User: The target is a DUF2716 domain-containing protein from Oscillospiraceae: MQIILDEKEYLEIWDKVYAEYRFQREADEWLQLPLPHKKYRLRQLWTDEQEQLVNSIFSRLCPQTMYALDWQHDCFLFSPAENIPQNYWFHDTERNCNVYFPCYYPNGDFHFFLSSDRQLGLFGHPWREEIYVMGNALIAEFDHMQDQLDLAECP

The starting nanobody, numbered sequentially along its chain, is: QLQLQESGPGLVKPSETLSLTCTVSGGPNLFRGYYFSWIRQPPGKGLEWIGHILNKGKKYYNPSLENRVTISVDTSKNQFSLKLSSVTAADTAVYYCARVKSLGGYDFEIDYRGQGTLVTVSS

Co-folded model of the target and the binder:
């Protein structure tokens, strides 16, 4: 994985999240997505096995790089094939800070996982315990895996 | 209803380690989706963050304290703890544990807070 250190790239991707996905942290509908999407409730934290299931879905659907966007933190380009461990972190001596790679579950922060072509997305709200899944192929996978991922449908 | 309860000694001698435990109760899966924090209020002063952590992953300590502070979580006991080493009279304060929402960067909003426990550092 690579930290998005280029400020222009960092700002451009977040501008899209705010403008095109209409990210509003406190709104009842905190996203308004421009592509087919479905919202699910999260019943529990995902285990390492469940995180690997989500990673395997992205490995099949996204052979190219993806964005891992952690709101107000370091963000990344990565490939699901890298099999980055859950809760992976390291100390960056050049910037004198700890760097945390976000898991797919929105544990404590807003997490936005997005294919590089922006056709597939998994977007999570930490304290509402809900996700948006964007893109028909990804929705079909999450519907198929609903029991294994301990998801509930939103009314 | 979610509840947080601080416990530990109310009196600590200078140069020793202040050690507190926060017990979290009121449901299953108490540590998901939020950060957990220690906060203190010295006499006559405002609230000061000590640090906030996830059960796994991110940890943030107040830079002025980070050399002396450890916060840890035991999810099996629904507890998280504070150790503050080499205390002085300046560390006398009411100590609170809290569940907090991340507002981005280093900004956090208290969701639930314990009643607080006074810790006095005295020779």
């Amino acid at each position: 994985m690579q930290i998005i250190l280029d400020e222009k790239e960092y700002l451009e991707i977040w501008d899209k999240v705010y403008a095109e996905y209409r990210f509003q942290r406190e709104a009842d509908e905190w996203l308004q997505l421009p592509l087919p999407h479905k919202k699910y409730r999260l019943r529990q934290l995902w285990t390492d096995e469940q995180e690997q299931l989500v990673n395997s879905i992205f490995s099949r659907l996204c052979p190219q790089t993806m964005y891992a966007l952690d709101w107000q933190h370091d963000c990344f380009l990565f490939s699901p094939a890298e099999n980055i461990p859950q809760n992976y972190w390291f100390h960056d001596t050049e910037r004198n800070c700890n760097v945390y790679f976000p898991c797919y579950y929105p544990n404590g922060d807003f997490h936005f996982f997005l294919s590089s072509d922006r056709q597939l997305g998994l977007f999570g709200h930490p304290w509402r315990e809900e996700i948006y899944v964007m893109g028909n192929a990804l929705i079909a996978e999450f519907d198929h895996m609903q029991d294994q991922l301990d998801l509930a449908e939103c009314p | 209803q979610l509840q947080l309860q601080e416990s530990g000694p109310g009196l600590v001698k200078p140069s020793e380690t202040l050690s507190l435990t926060c017990t979290v109760s009121g449901g299953p899966n108490l540590f998901r989706g939020y950060y957990f924090s220690w906060i203190r209020q010295p006499p006559g002063k405002g609230l000061e963050w000590i640090g906030h952590i996830l059960n796994k992953g991110k940890k943030y300590y107040n830079p002025s304290l980070e050399n002396r502070v450890t916060i840890s979580v035991d999810t099996s006991k629904n507890q998280f703890s504070l150790k503050l080493s080499s205390v002085t009279a300046a560390d006398t304060a009411v100590y609170y544990c809290a569940r907090v929402k991340s507002l981005g960067g280093y900004d956090f909003e208290i969701d639930y807070r314990g009643q607080g426990t006074l810790v006095t550092v005295s020779s």

Model: Every structure and binding change described here is a computational prediction, not an observation.

User: Briefly, what does glycine 57 to asparagine in the binder do to binding?

Model: It has essentially no predicted effect. In CDR2, Gly57 grazes target Asn87 and Tyr100. Asparagine rests against target Trp89, but binder Asn55 loses its hydrogen bond to target Asn107, and binder Lys56 leaves target Asn87. The gain and losses may cancel, and the parent sequence stays.

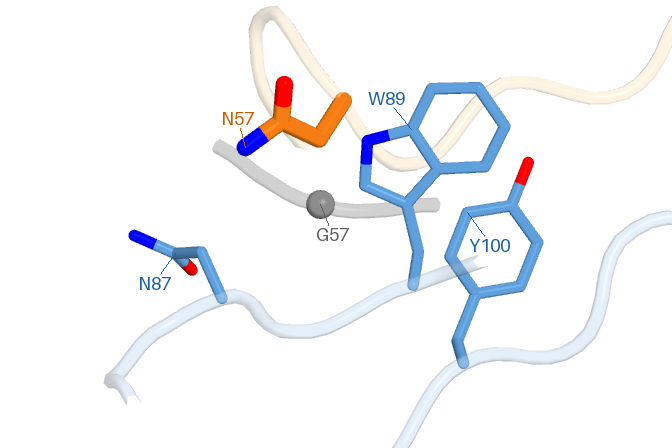
Glycine 57 to asparagine near target Asn87, Trp89 and Tyr100, with the old side chain gray, the new one orange and target residues blue. Throughout, dashed lines are the polar contacts of just the one model drawn; a bond that most other predictions lack is treated as absent in the text.

User: How would binding shift with leucine 54 to aspartate?

Model: It is predicted to weaken greatly. Leu54 in CDR2 lies against target Asn107, and the variant has no reliable bound arrangement. A negative charge may be unwelcome so near target Asp109.

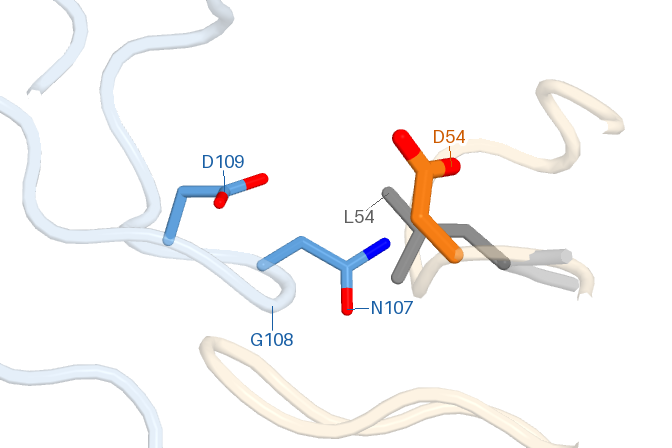
Leucine 54 to aspartate, overlaid on the parent pose near target Asn107, Gly108 and Asp109.

User: Pick the word for binding after glycine 105 to asparagine: stronger or weaker?

Model: Stronger, as modelled. Gly105 in CDR3 only brushes target Gln72 and His73, whereas asparagine's polar amide can hydrogen-bond, and a bond to His73 appears. That seems to outweigh binder Glu109 coming near the like-charged target Glu26. This variant becomes the parent sequence.

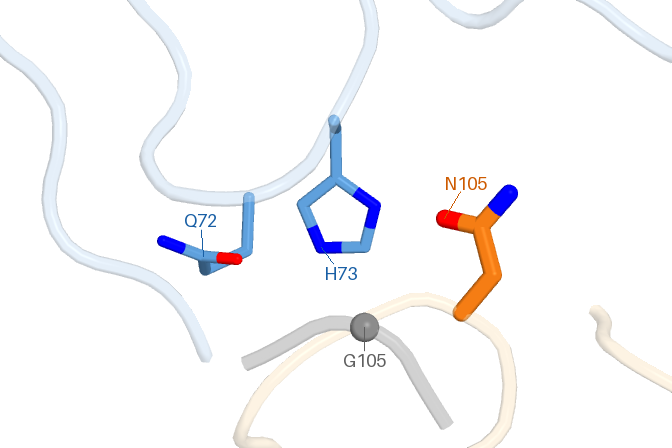
Glycine 105 to asparagine beside target Gln72 and His73.

User: Is the interaction likely to be reinforced by glycine 104 to isoleucine?

Model: No, it is predicted to be severely undermined. Gly104 in CDR3 skims target Gln72 and His73, and with isoleucine no dependable placement emerges. The branched side chain may crowd the site or restrict the loop's backbone.

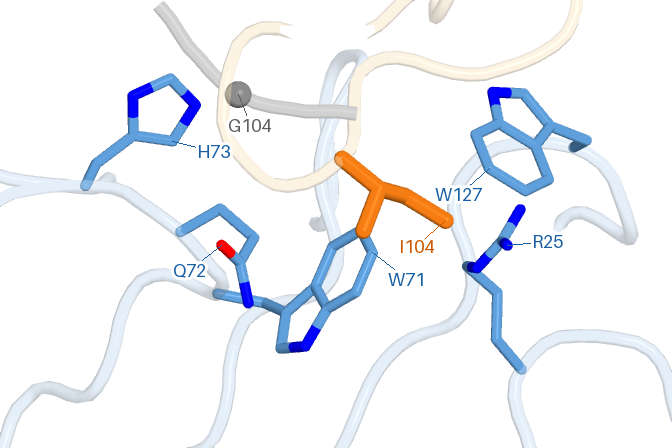
Glycine 104 to isoleucine, overlaid on the parent pose near target Trp71, Gln72 and His73.

User: Would you expect arginine 32 to tryptophan to loosen the binder's hold?

Model: Yes, the predicted hold loosens sharply. Arg32 in CDR1 hydrogen-bonds to the backbone of target Arg43, lies along Gln44, Leu45 and Glu129, and forms a salt bridge with that glutamate. Tryptophan keeps only the Gln44 and Leu45 contacts, and hydrogen bonds to target Asn107 and Tyr100 disappear elsewhere. Bulk apparently cannot replace arginine's charge and hydrogen bonding.

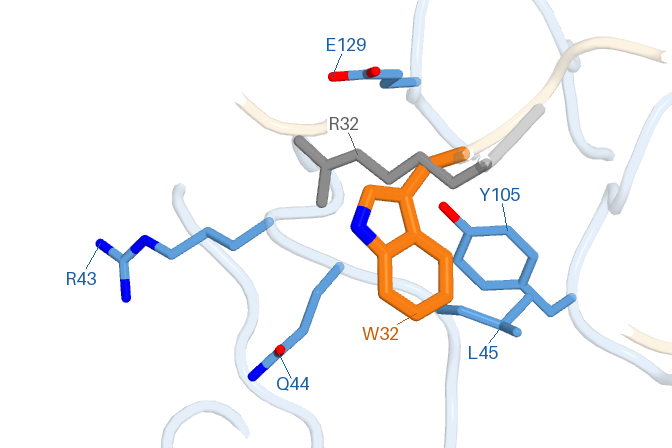
Arginine 32 to tryptophan among target Arg43, Gln44, Leu45 and Glu129.

User: In short, how does lysine 58 to arginine affect binding?

Model: It greatly impairs predicted binding. Lys58 in CDR2 forms salt bridges with target Asp70 and Asp109, leans on Tyr100 and hydrogen-bonds to His111. Arginine keeps the bridges and Tyr100 and adds target His73, but loses the His111 bond. Hydrogen bonding to target Asn107 is also disturbed, and binder Arg32 leaves target Leu45. The broader charged head may fit poorly enough to displace its neighbours.

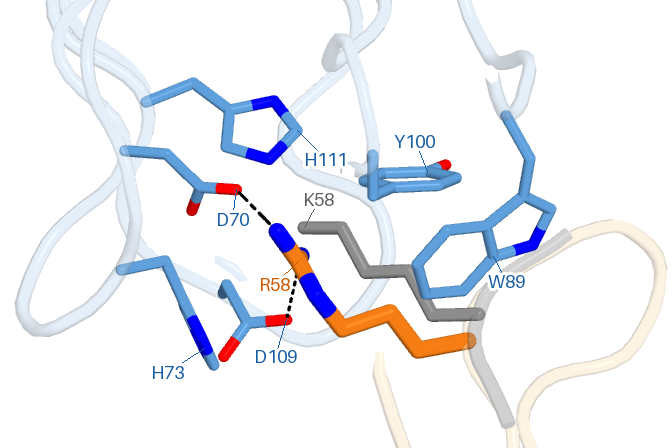
Lysine 58 to arginine with target Asp70, His73, Tyr100, Asp109 and His111.

User: How would binding shift if the binder took on glycine 104 to tyrosine?

Model: It is expected to weaken. Tyrosine settles against target Gln72, which glycine hardly reaches. Contacts in CDR2 rearrange, with some gained but the bond from binder Asn55 to target Asn107 lost. Together with the isoleucine result, this suggests that glycine's small size or flexibility matters here.

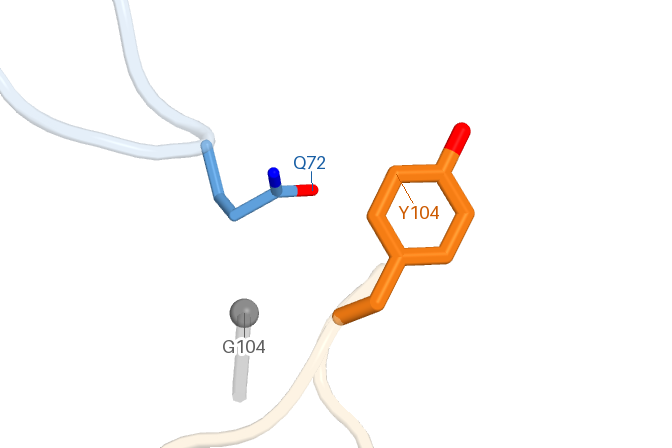
Glycine 104 to tyrosine beside target Gln72, with the parent binder overlaid on the new pose.

User: Is binding stronger or weaker with tyrosine 35 to alanine?

Model: Much weaker, by prediction. Tyr35 in CDR1 covers target Gly108 and Asp109 and hydrogen-bonds to the latter. Alanine, presumably too short, makes no lasting contact, and binder Gly33, Leu54 and Asn55 lose their interactions with target Asn107.

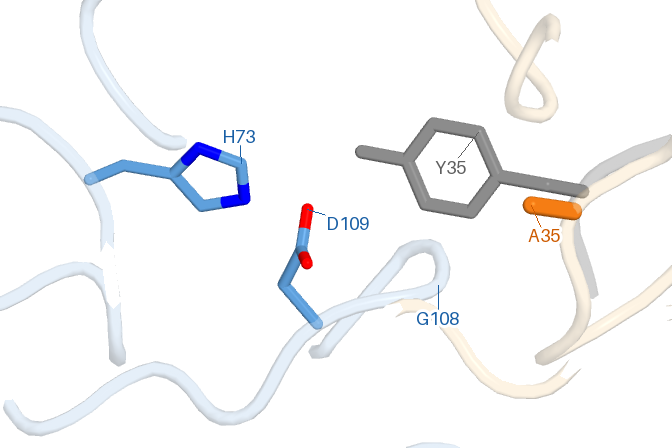
Tyrosine 35 to alanine near target His73, Gly108 and Asp109.

User: Is glycine 33 to valine likely to reinforce the interaction?

Model: No, the modelled interaction is badly undermined. Gly33 in CDR1 hydrogen-bonds through its backbone to target Asn107, while the variant finds no convincing binding position. Such a close backbone approach may leave no room for valine.

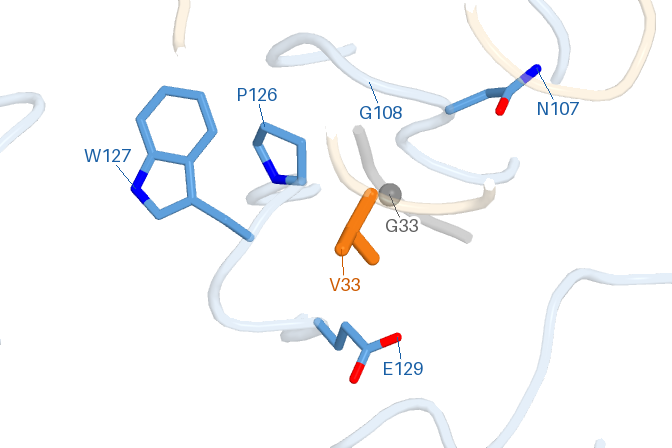
Glycine 33 to valine near target Asn107, Pro126 and Trp127.

User: Would you expect arginine 32 to phenylalanine to loosen the hold?

Model: Yes, the computed hold loosens greatly. Of arginine's target contacts, phenylalanine retains only Leu45, and binder Gly33 loses its bond to target Asn107. Both aromatic replacements give up target Glu129 and the Arg43 backbone, suggesting that those polar links matter.

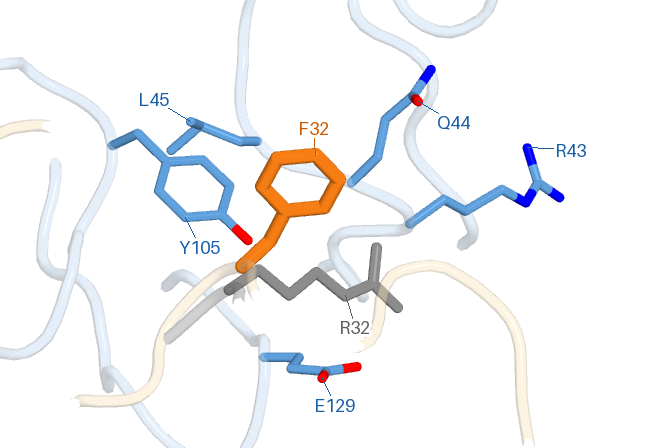
Arginine 32 to phenylalanine among target Arg43, Gln44, Leu45 and Glu129.

User: Briefly, what does lysine 56 to serine do to binding?

Model: It improves predicted binding. Lys56 in CDR2 rests on target Asn87, while serine only grazes Asn87 and Asn107. Binder Leu54 gains contact with target Gly108, and binder Gly33 loses its bond to target Asn107. A smaller residue may let the loop settle, though the contacts do not clearly explain the gain. This variant becomes the parent sequence, retaining Asn105.

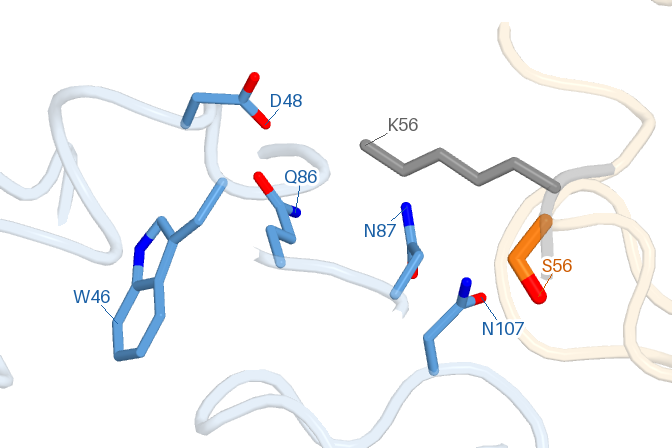
Lysine 56 to serine near target Gln86, Asn87 and Asn107.

User: How would binding shift with asparagine 105 to glycine?

Model: It is predicted to weaken. The reversion trades the hydrogen bond to target His73 for a faint touch on Gln72, and binder Leu103 comes away from target Trp71. Asparagine therefore appears to help alongside Ser56 too, and it stays.

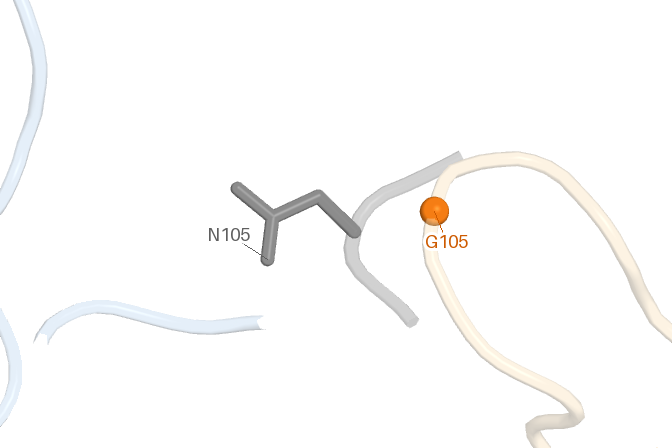
Asparagine 105 to glycine, with the parent binder overlaid on the new pose and no target residue close enough to draw.

User: Which describes binding with lysine 101 to arginine: stronger or weaker?

Model: Neither; the predictions are about equal. Both residues lie against target Trp127 from CDR3, so either long, positive side chain seems to suit that ring. Binder Arg32 adds contact with target Tyr105 without evident benefit, and the parent sequence keeps lysine.

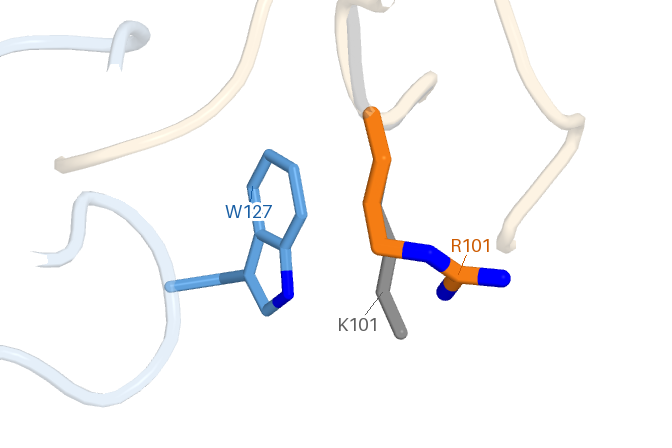
Lysine 101 to arginine beside target Trp127.

User: Is the interaction likely to be reinforced by tyrosine 35 to valine?

Model: No, it is expected to be heavily undermined, with no trustworthy bound structure. Like alanine, valine lacks the ring and hydroxyl that probably let tyrosine engage target Gly108 and Asp109.

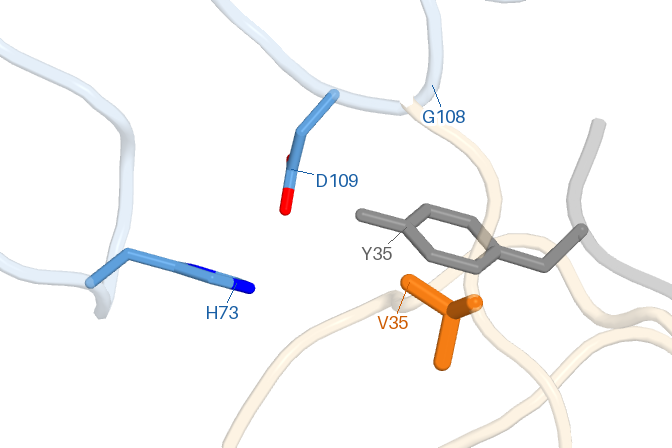
Tyrosine 35 to valine near target His73, Gly108 and Asp109.

User: Would you expect glycine 57 to alanine to loosen the hold?

Model: Yes, the predicted hold loosens sharply. Glycine now brushes only target Tyr100, and alanine adds a light touch on Asn87. Farther away, binder Gly33 loses a backbone hydrogen bond to target Trp127, and binder Leu103 leaves target Trp71. The larger asparagine is tolerated in the starting sequence, so simple crowding is doubtful and the cause remains unclear.

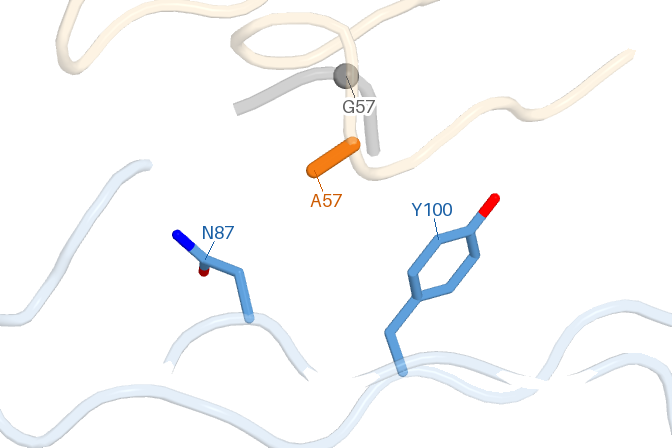
Glycine 57 to alanine near target Asn87 and Tyr100.

User: Which design is best overall, and what does this target want?

Model: The best combines glycine 105 to asparagine with lysine 56 to serine, and is predicted to bind far better than the start: QLQLQESGPGLVKPSETLSLTCTVSGGPNLFRGYYFSWIRQPPGKGLEWIGHILNSGKKYYNPSLENRVTISVDTSKNQFSLKLSSVTAADTAVYYCARVKSLGNYDFEIDYRGQGTLVTVSS

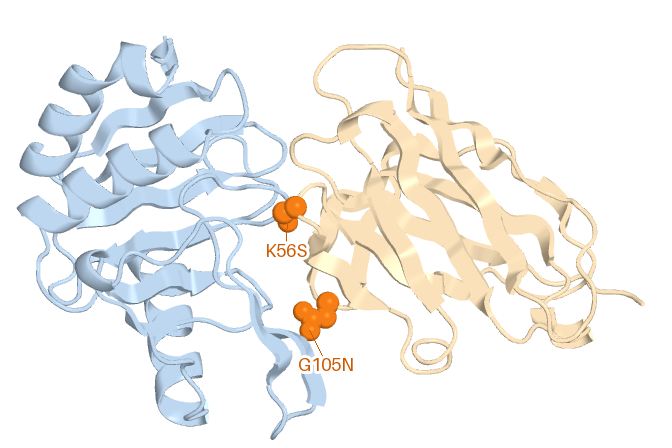
The final complex, with the target pale blue, the binder pale orange and side chains that differ from the start as orange spheres.

The predictions favor three binder anchors: arginine at 32 for target Glu129 and the Arg43 backbone, tyrosine at 35 for target Gly108 and Asp109, and lysine at 58 for target Asp70 and Asp109. Around them, they favor leucine at 54 against target Asn107, asparagine at 105 bonding to target His73, a small serine at 56, and glycine at 33 and 104. Position 101 accepts lysine or arginine against target Trp127.

They argue against aromatics at 32, short side chains at 35, aspartate at 54, alanine at 57 and bulk at 33 or 104. Even arginine at 58 is disfavored, so matching the target's charge appears insufficient without also matching its shape.